# Fitting a nanobody to a charged helix on RNA pyrophosphohydrolase

A surface that mixes charged and oily side chains poses an awkward problem for a binder. Covering hydrocarbon is usually favorable, but covering a charge strips away its water, a cost that a well-placed polar partner has to repay. This site on RNA pyrophosphohydrolase from Pseudomonadota had both kinds of chemistry: a helix bearing glutamates and an arginine alongside a valine, a tyrosine and a methionine, with more acidic residues in nearby loops and strands.

The target sequence was: MANFKPYDERPYRPCVGIMVFNNNGLVFSGKRVDNPNNAWQLPQGGIDEGETVVEAGYRELMEETSITSVDYIAEYPDWINYDVPHNLADKLWQGQFRGQSQKWILFNFNGQDNEINIHTSHPEFVEWQWTNPLELTNKAIYFKKDVYEKINHVFLPIISDFIN

The starting nanobody was: QVQLQESGGGLVQAGGSLRLSCAASGSIFGIYLAGWYRQAPGKQREFVAISIKSRTFYAGSVKGRFTISRDNAKNTVYLQMNSLEPEDTAVYYCNVIDGNNRYWGQGTQVTVSA

The two are predicted to dock like this:
Amino acid sequence: MANFKPYDERPYRPCVGIMVFNNNGLVFSGKRVDNPNNAWQLPQGGIDEGETVVEAGYRELMEETSITSVDYIAEYPDWINYDVPHNLADKLWQGQFRGQSQKWILFNFNGQDNEINIHTSHPEFVEWQWTNPLELTNKAIYFKKDVYEKINHVFLPIISDFIN
Amino acid sequence: QVQLQESGGGLVQAGGSLRLSCAASGSIFGIYLAGWYRQAPGKQREFVAISIKSRTFYAGSVKGRFTISRDNAKNTVYLQMNSLEPEDTAVYYCNVIDGNNRYWGQGTQVTVSA
Repeated sequence: MANFKPYDERPYRPCVGIMVFNNNGLVFSGKRVDNPNNAWQLPQGGIDEGETVVEAGYRELMEETSITSVDYIAEYPDWINYDVPHNLADKLWQGQFRGQSQKWILFNFNGQDNEINIHTSHPEFVEWQWTNPLELTNKAIYFKKDVYEKINHVFLPIISDFIN
Repeated sequence: QVQLQESGGGLVQAGGSLRLSCAASGSIFGIYLAGWYRQAPGKQREFVAISIKSRTFYAGSVKGRFTISRDNAKNTVYLQMNSLEPEDTAVYYCNVIDGNNRYWGQGTQVTVSA
């Protein structure tokens, strides 16, 4: 059993979150390999030493989905923190974190759907779909719902302006 | 603004090699991601190779035959293409990410004859 700090004393893990929208205004979402109860989420991952947030966004997106045909559109102005449940926090990240602090990036997808390949060397997702972003919070695991509501508030108007 | 110019394309027999170069110029802050894509006639543009930080990623169809590299001092990106096959015939485009923006070159033709 790993030696780790009490939950309330743990820091947040720095992370990039990625919203990718297509020209129909739908966003990429994936069903996780490690949660068979069918929670859907947007791509996300840790920020490596020496990376900017946007750089990590491009890398994590490519690594999880094989998507490379995107243009940067915007970023959410603040870091968004979320806690994970205590028992999950003890299992994740070697017990070092209480949750994540995420900076969100908005990308426009301008490739073809056959570019998307979630069968990577270290799969994160078992299924993917283009999702109505307003439905995303109903499909997400409960402790991420507030995150997705916040990013939708900022990103959806931007997506609407881009498409129109 | 970053401007990209590819060179090194041409006609080569199957089994041969080519080295593509992509020179970046303009107002460059620091190229984080460099990549190569290709588009054959009547097909979609497809990913070939990407260099991100110290990591490289390759399309399955070129892995082991192609090598992406770069010289950051010269702001130049390379694609070494070995053991070329007729199926590699395409226009090859380089791209870079500098700051938050992705920039593309105009492309260079590679033709591999049987």

Every structure and binding outcome here came from computation rather than experiment. A script chose the mutations and made each on the current lead, the best design up to that point. Residues are numbered sequentially along each chain, with no antibody numbering scheme.

## CDR2 and the acidic loop

The first design changed Lys53 to Ser in CDR2, the nanobody's second binding loop. The effect on predicted target engagement was a large improvement over the start. Lysine had made a hydrogen bond to the backbone of target Glu49, but no salt bridge, despite the acids around it. Serine instead sat against target Glu51 and hydrogen bonded to it.

A short hydroxyl side chain may have suited this loop because it had little flexibility to give up, though other contacts shifted too. Binder Tyr32 lost its own hydrogen bond to Glu51 and met target Val54, binder Arg55 settled against target Arg59, and binder Asn100 lost a backbone hydrogen bond to target Tyr58. Ser53 was carried forward.

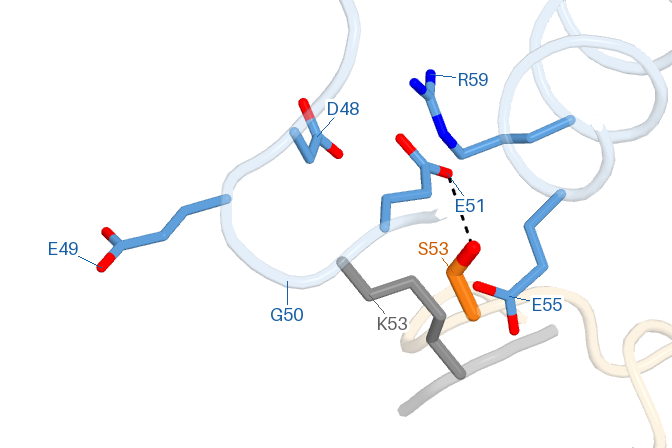
Lys53 to Ser, with the old side chain in gray, the new one in orange, and target residues including Glu49 and Glu51 in blue. Throughout, dashed lines are the polar contacts of just the one model drawn; the text follows the consensus of the predictions, so the two can differ.

The variant with Arg55 to Gly, also in CDR2, showed a large loss in predicted affinity. Arginine had formed salt bridges with target Asp48 and Glu63 while lying against the like-charged Arg59. The glycine design could not be placed reliably on the target. Removing the side chain gave up those interactions and may also have loosened the loop, so the current lead kept Arg55.

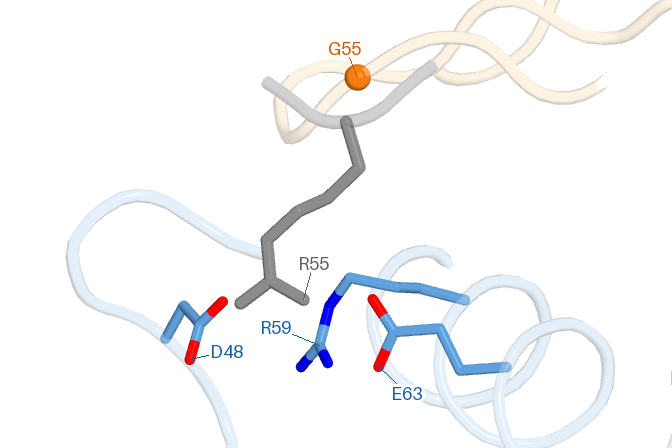
Arg55 to Gly beside target Asp48, Arg59 and Glu63.

## The helix face around Tyr58 and Met62

With Ile97 to Phe in CDR3, the binder's predicted affinity for the target fell sharply. Isoleucine had rested against target Tyr58, and no convincing bound arrangement emerged with phenylalanine. Both side chains are hydrophobic, so the likely trouble was shape: a broad, rigid ring may not have fitted where a compact branched chain did.

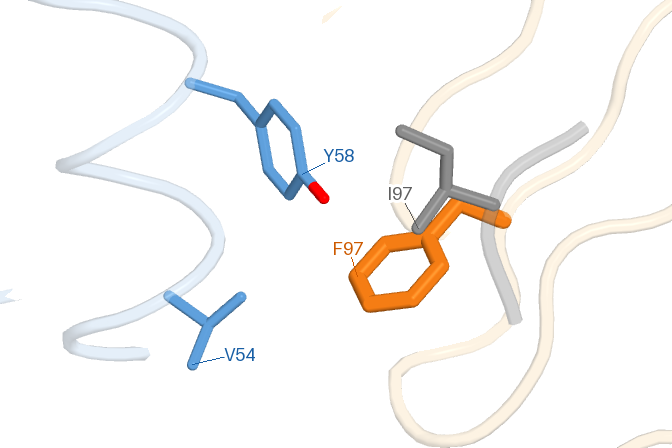
Ile97 to Phe, overlaid on the earlier design's pose, with target Val54 and Tyr58.

Changing Ile52 to Gly in CDR2 greatly reduced modelled engagement relative to the current lead. Ile52 had lain across target Tyr58 and Arg59, and without it the binding geometry was uncertain. An aromatic ring and the hydrocarbon stem of an arginine both offer nonpolar surface, which glycine presumably left uncovered.

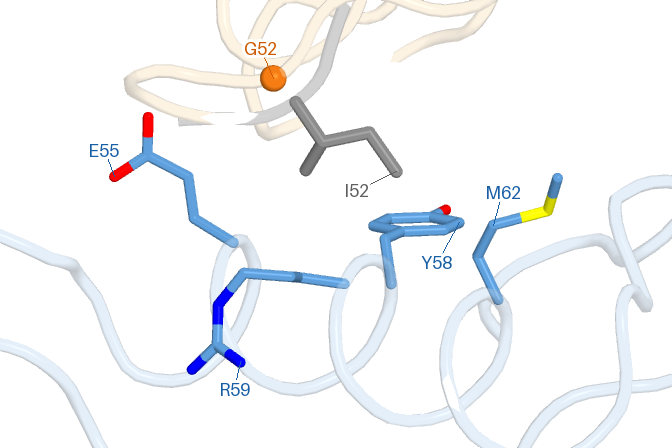
Ile52 to Gly, superimposed on the earlier pose, near target Glu55, Tyr58, Arg59 and Met62.

The next design took the same residue, Ile52, to Tyr and suffered a large loss in computed affinity. Tyrosine had plenty of surface to offer target Tyr58 and Arg59, yet it too yielded no dependable complex. Together with the glycine result, this suggested a space that needed filling but could not take just any shape. Ile52 stayed.

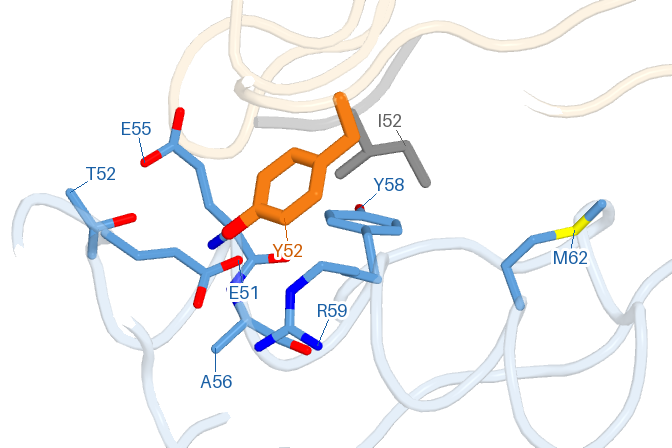
Ile52 to Tyr, laid onto the earlier pose, among target residues including Glu55, Tyr58 and Arg59.

With Phe57 to Gln, further along CDR2, predicted affinity dropped steeply. The phenyl ring had covered target Met62 and Glu63, whereas the glutamine design had no well-defined position on the target. Methionine pairs well with aromatic rings, and a flexible polar amide was probably a poor substitute.

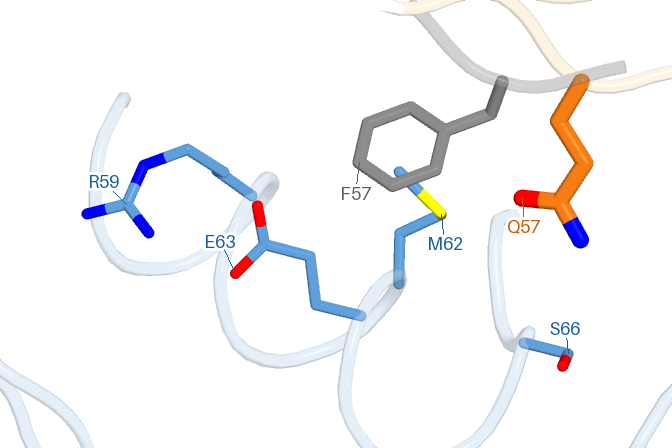
Phe57 to Gln with target Arg59, Met62, Glu63 and Ser66.

## The flanks at Tyr72 and Asp48

Mutating Asn100 to His in CDR3 improved predicted engagement over the current lead. Both residues leaned on Tyr72, in a target strand, so the contacts alone did not explain the gain. One possibility is that the flat imidazole ring matched the tyrosine better than the smaller amide while remaining polar. His100 joined Ser53 in the current lead.

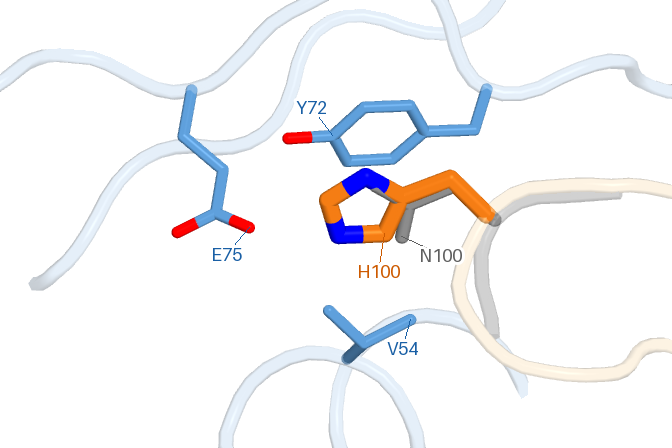
Asn100 to His near target Val54, Tyr72 and Glu75.

Back in CDR2, the Arg55 to Tyr variant showed a loss in predicted affinity. Tyrosine stayed against target Arg59 and hydrogen bonded to Asp48, but the salt bridges to Asp48 and Glu63 were gone. Binder Ser53 also lost its hydrogen bond to target Glu51, while binder Ile52 picked up contact with Glu55. The positive charge seemed worth more beside these acids than it cost in repulsion from Arg59, and arginine was retained.

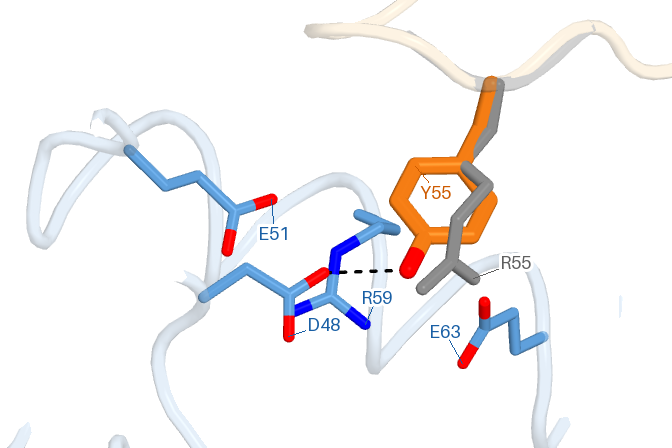
Arg55 to Tyr among target Asp48, Glu51, Arg59 and Glu63.

With His100 to Tyr, expected affinity fell a long way. The larger ring kept histidine's contact with target Tyr72 and also reached Val54, but binder Arg102 lost a salt bridge to target Asp71. Accommodating tyrosine may have disturbed the rest of CDR3, a reminder that an extra contact at the mutated position can come with a cost elsewhere. His100 remained.

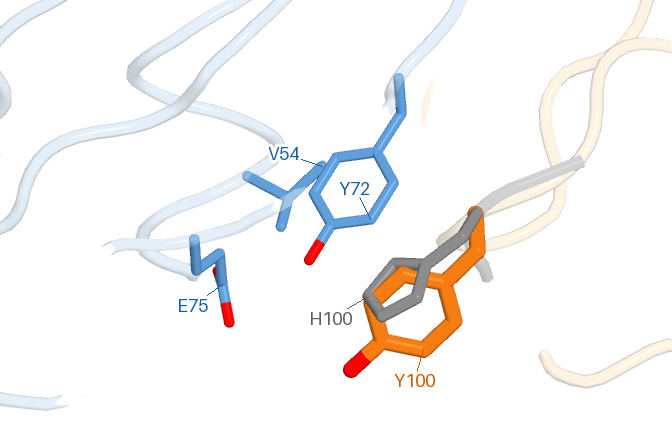
His100 to Tyr alongside target Val54, Tyr72 and Glu75.

## Packing at Tyr58 and Thr68

The effect of Ile97 to Lys on modelled engagement was a large reduction. Isoleucine's contact with target Tyr58 gave way to a complex too uncertain to interpret. Although the site was acidic overall, this CDR3 position faced an aromatic ring, where lysine might have had to shed water without finding a countercharge.

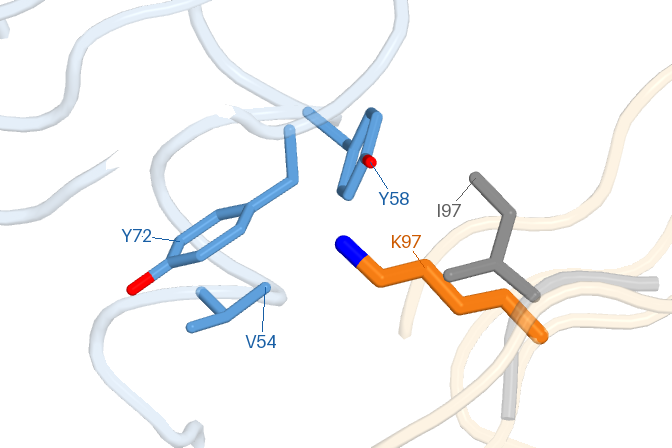
Ile97 to Lys, overlaid on the earlier pose, with target Val54, Tyr58 and Tyr72.

The design carrying Ile50 to Thr, at the start of CDR2, took a heavy loss in predicted affinity. Ile50 had pressed against Thr68 in a target loop, and the variant found no trustworthy placement. Threonine is branched like isoleucine but shorter and more polar, which suggested that hydrocarbon bulk mattered here. The current lead was unchanged.

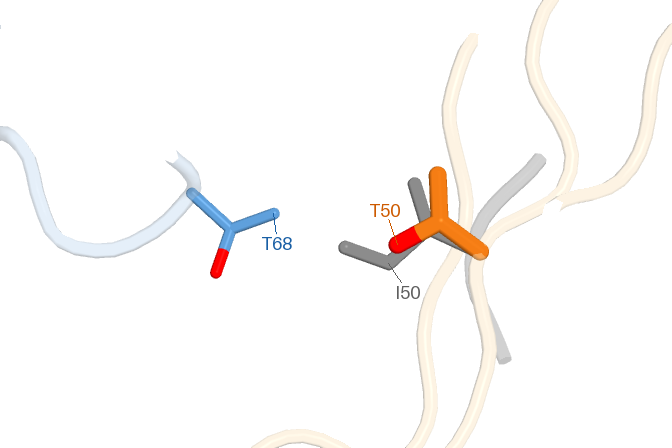
Ile50 to Thr next to target Thr68.

## The surface around Glu55

With Tyr32 to Val in CDR1, predicted affinity rose. Tyrosine had touched target Val54 and Glu55, and valine kept both contacts while adding Tyr58. The smaller branched side chain apparently nestled better against the helix. Tyr32 had already lost its hydrogen bond to target Glu51 when Ser53 arrived, which may have made it easier to replace. Val32 was carried forward with Ser53 and His100.

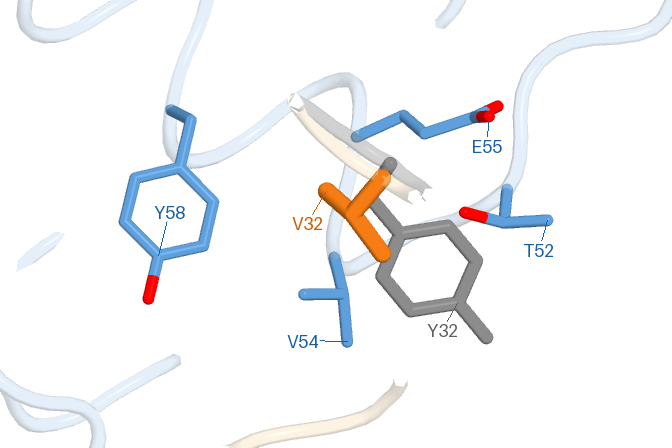
Tyr32 to Val with target Thr52, Val54, Glu55 and Tyr58.

Replacing Ile52 with Gln strongly reduced computed engagement relative to this new lead. The isoleucine now spanned target Glu55, Tyr58 and Arg59, while glutamine produced no credible binding mode. Because the two are broadly similar in size, the result pointed to a need for nonpolar character, branching or both.

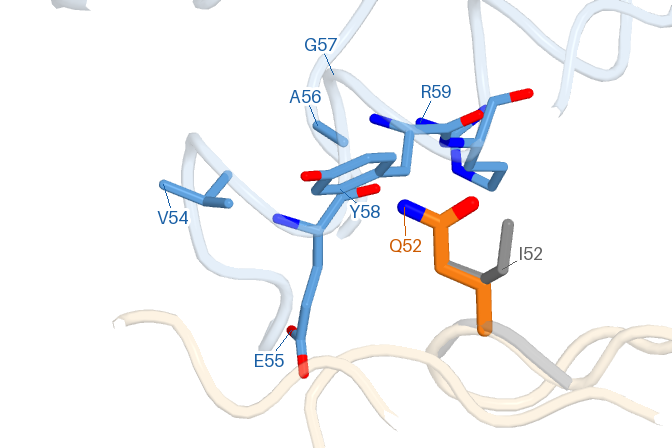
Ile52 to Gln, superimposed on the earlier pose, along the target helix from Val54 to Arg59.

The Ser53 to Arg variant showed essentially no change in predicted affinity. Arginine gave up serine's hydrogen bond to target Glu51 but lay along Gly50, Glu51 and Glu55, hydrogen bonding to the Gly50 backbone and forming a salt bridge with Glu55. Binder Gln44, in the framework, also gained contact with target Gln112.

The cost of ordering and desolvating a long side chain may have cancelled these gains. Since arginine matched serine, the original lysine's weakness probably lay in its particular contacts more than in its length or charge. The current lead kept Ser53.

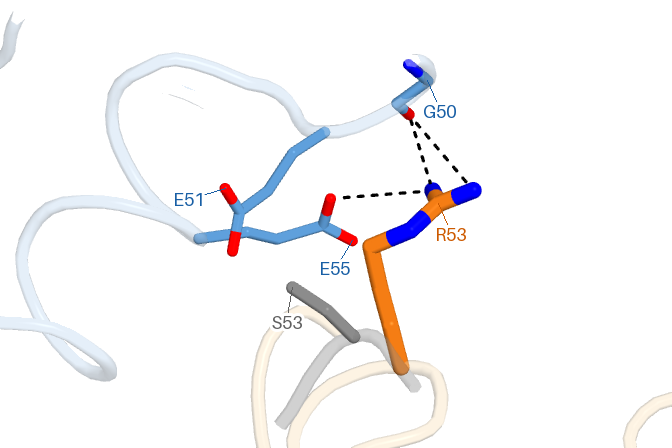
Ser53 to Arg beside target Gly50, Glu51 and Glu55.

## CDR2 along Arg59, Met62 and Glu63

With Phe57 to Thr, modelled affinity fell. Threonine still touched target Met62 but no longer reached Glu63, and a new contact between binder Ile50 and Met62 did not make up the difference. The small side chain probably covered too little of the helix.

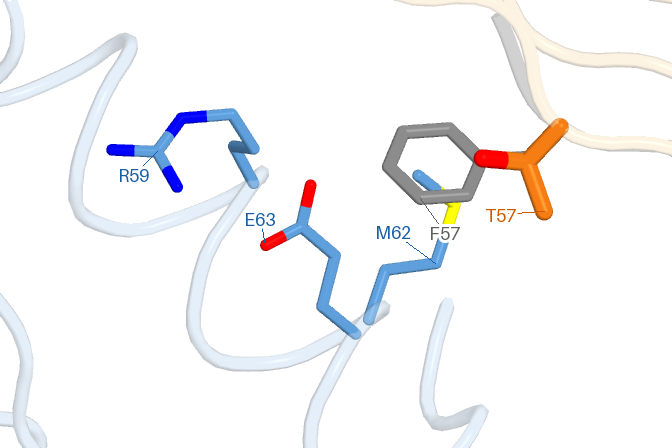
Phe57 to Thr near target Arg59, Met62 and Glu63.

Changing Phe57 to Arg left predicted engagement far below that of the current lead. Arginine kept contact with target Met62 and hydrogen bonded to its backbone and to Ser66, but it lost the ring's contact with Glu63 and formed no salt bridge there. Around Met62, the binder's framework residue Phe47 lost contact as Ile52 gained it. As with glutamine and threonine, polar groups appeared unable to replace the aromatic surface, and Phe57 stayed.

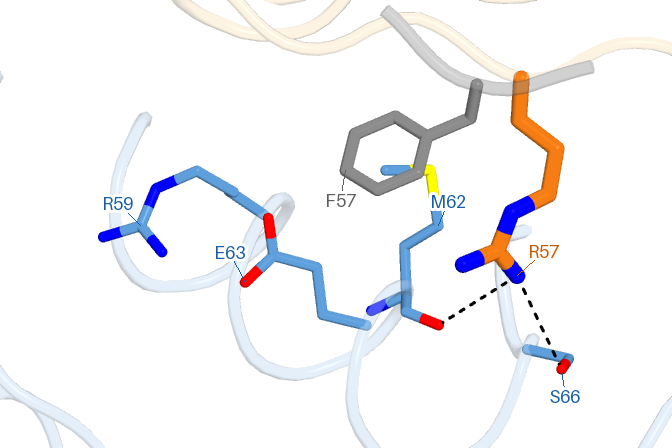
Phe57 to Arg among target Arg59, Met62, Glu63 and Ser66.

The design with Arg55 to Lys had about the same computed affinity as the current lead and was not adopted. Lysine still lay against target Arg59 and kept the salt bridge to Glu63, though not the one to Asp48. Set beside glycine and tyrosine, it suggested that a long, positive side chain reaching Glu63 was what counted.

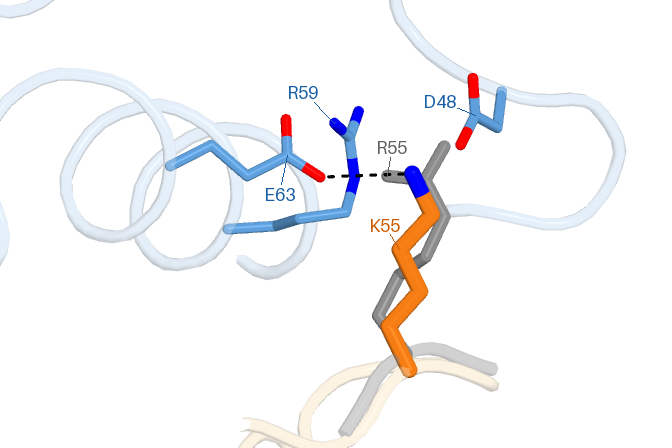
Arg55 to Lys with target Asp48, Arg59 and Glu63.

With Ile52 to Phe, predicted affinity fell sharply. Phenylalanine met the same target residues as isoleucine, namely Glu55, Tyr58 and Arg59, so its partners did not account for the loss. Given that glycine, tyrosine and glutamine had also fared badly, the likeliest reading was that isoleucine's compact, branched shape mattered as well as its hydrophobicity.

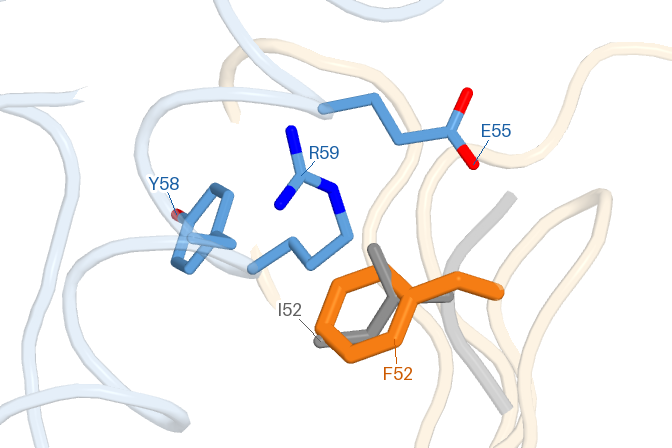
Ile52 to Phe against target Glu55, Tyr58 and Arg59.

## The whole interface

The best design overall combined Tyr32 to Val, Lys53 to Ser and Asn100 to His. It was predicted to bind far better than the starting nanobody, and its interface was modelled with confidence.

Its sequence was: QVQLQESGGGLVQAGGSLRLSCAASGSIFGIVLAGWYRQAPGKQREFVAISISSRTFYAGSVKGRFTISRDNAKNTVYLQMNSLEPEDTAVYYCNVIDGHNRYWGQGTQVTVSA

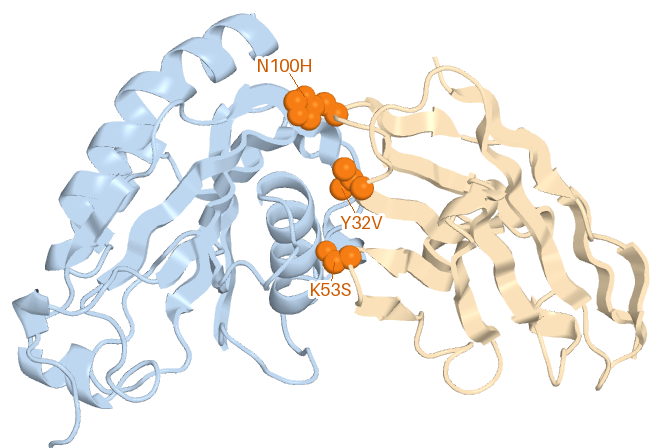
The final complex, with the target in pale blue, the binder in pale orange, and the changed side chains Val32, Ser53 and His100 as orange spheres.

The predictions favored compact hydrophobic side chains at the center of this site. Binder Val32, Leu33, Ile52 and Ile97 gathered around target Tyr58, while binder Ile50 covered target Thr68. Target Met62 suited aromatic partners, supplied by Phe47 and Phe57. Leu33 and Phe47 were never mutated, so their roles rested on modelled contacts alone, as did the hydrogen bonds from binder Tyr37 to target Thr68 and from binder Arg102 to the backbone of Thr68 and Val70.

Around that center, the predictions favored polar residues matched to local partners. Binder position 55 did best with arginine or lysine reaching target Glu63, position 53 with serine or arginine beside target Glu51, and position 100 with histidine against target Tyr72.

The changes to avoid, by these predictions, were aromatic rings at binder positions 52 and 97, tyrosine at 100, glycine at 52, and loss of the positive charge at 55. Polar or charged replacements at 50, 52, 57 and 97 were disfavored every time they were tried, however acidic the surrounding surface.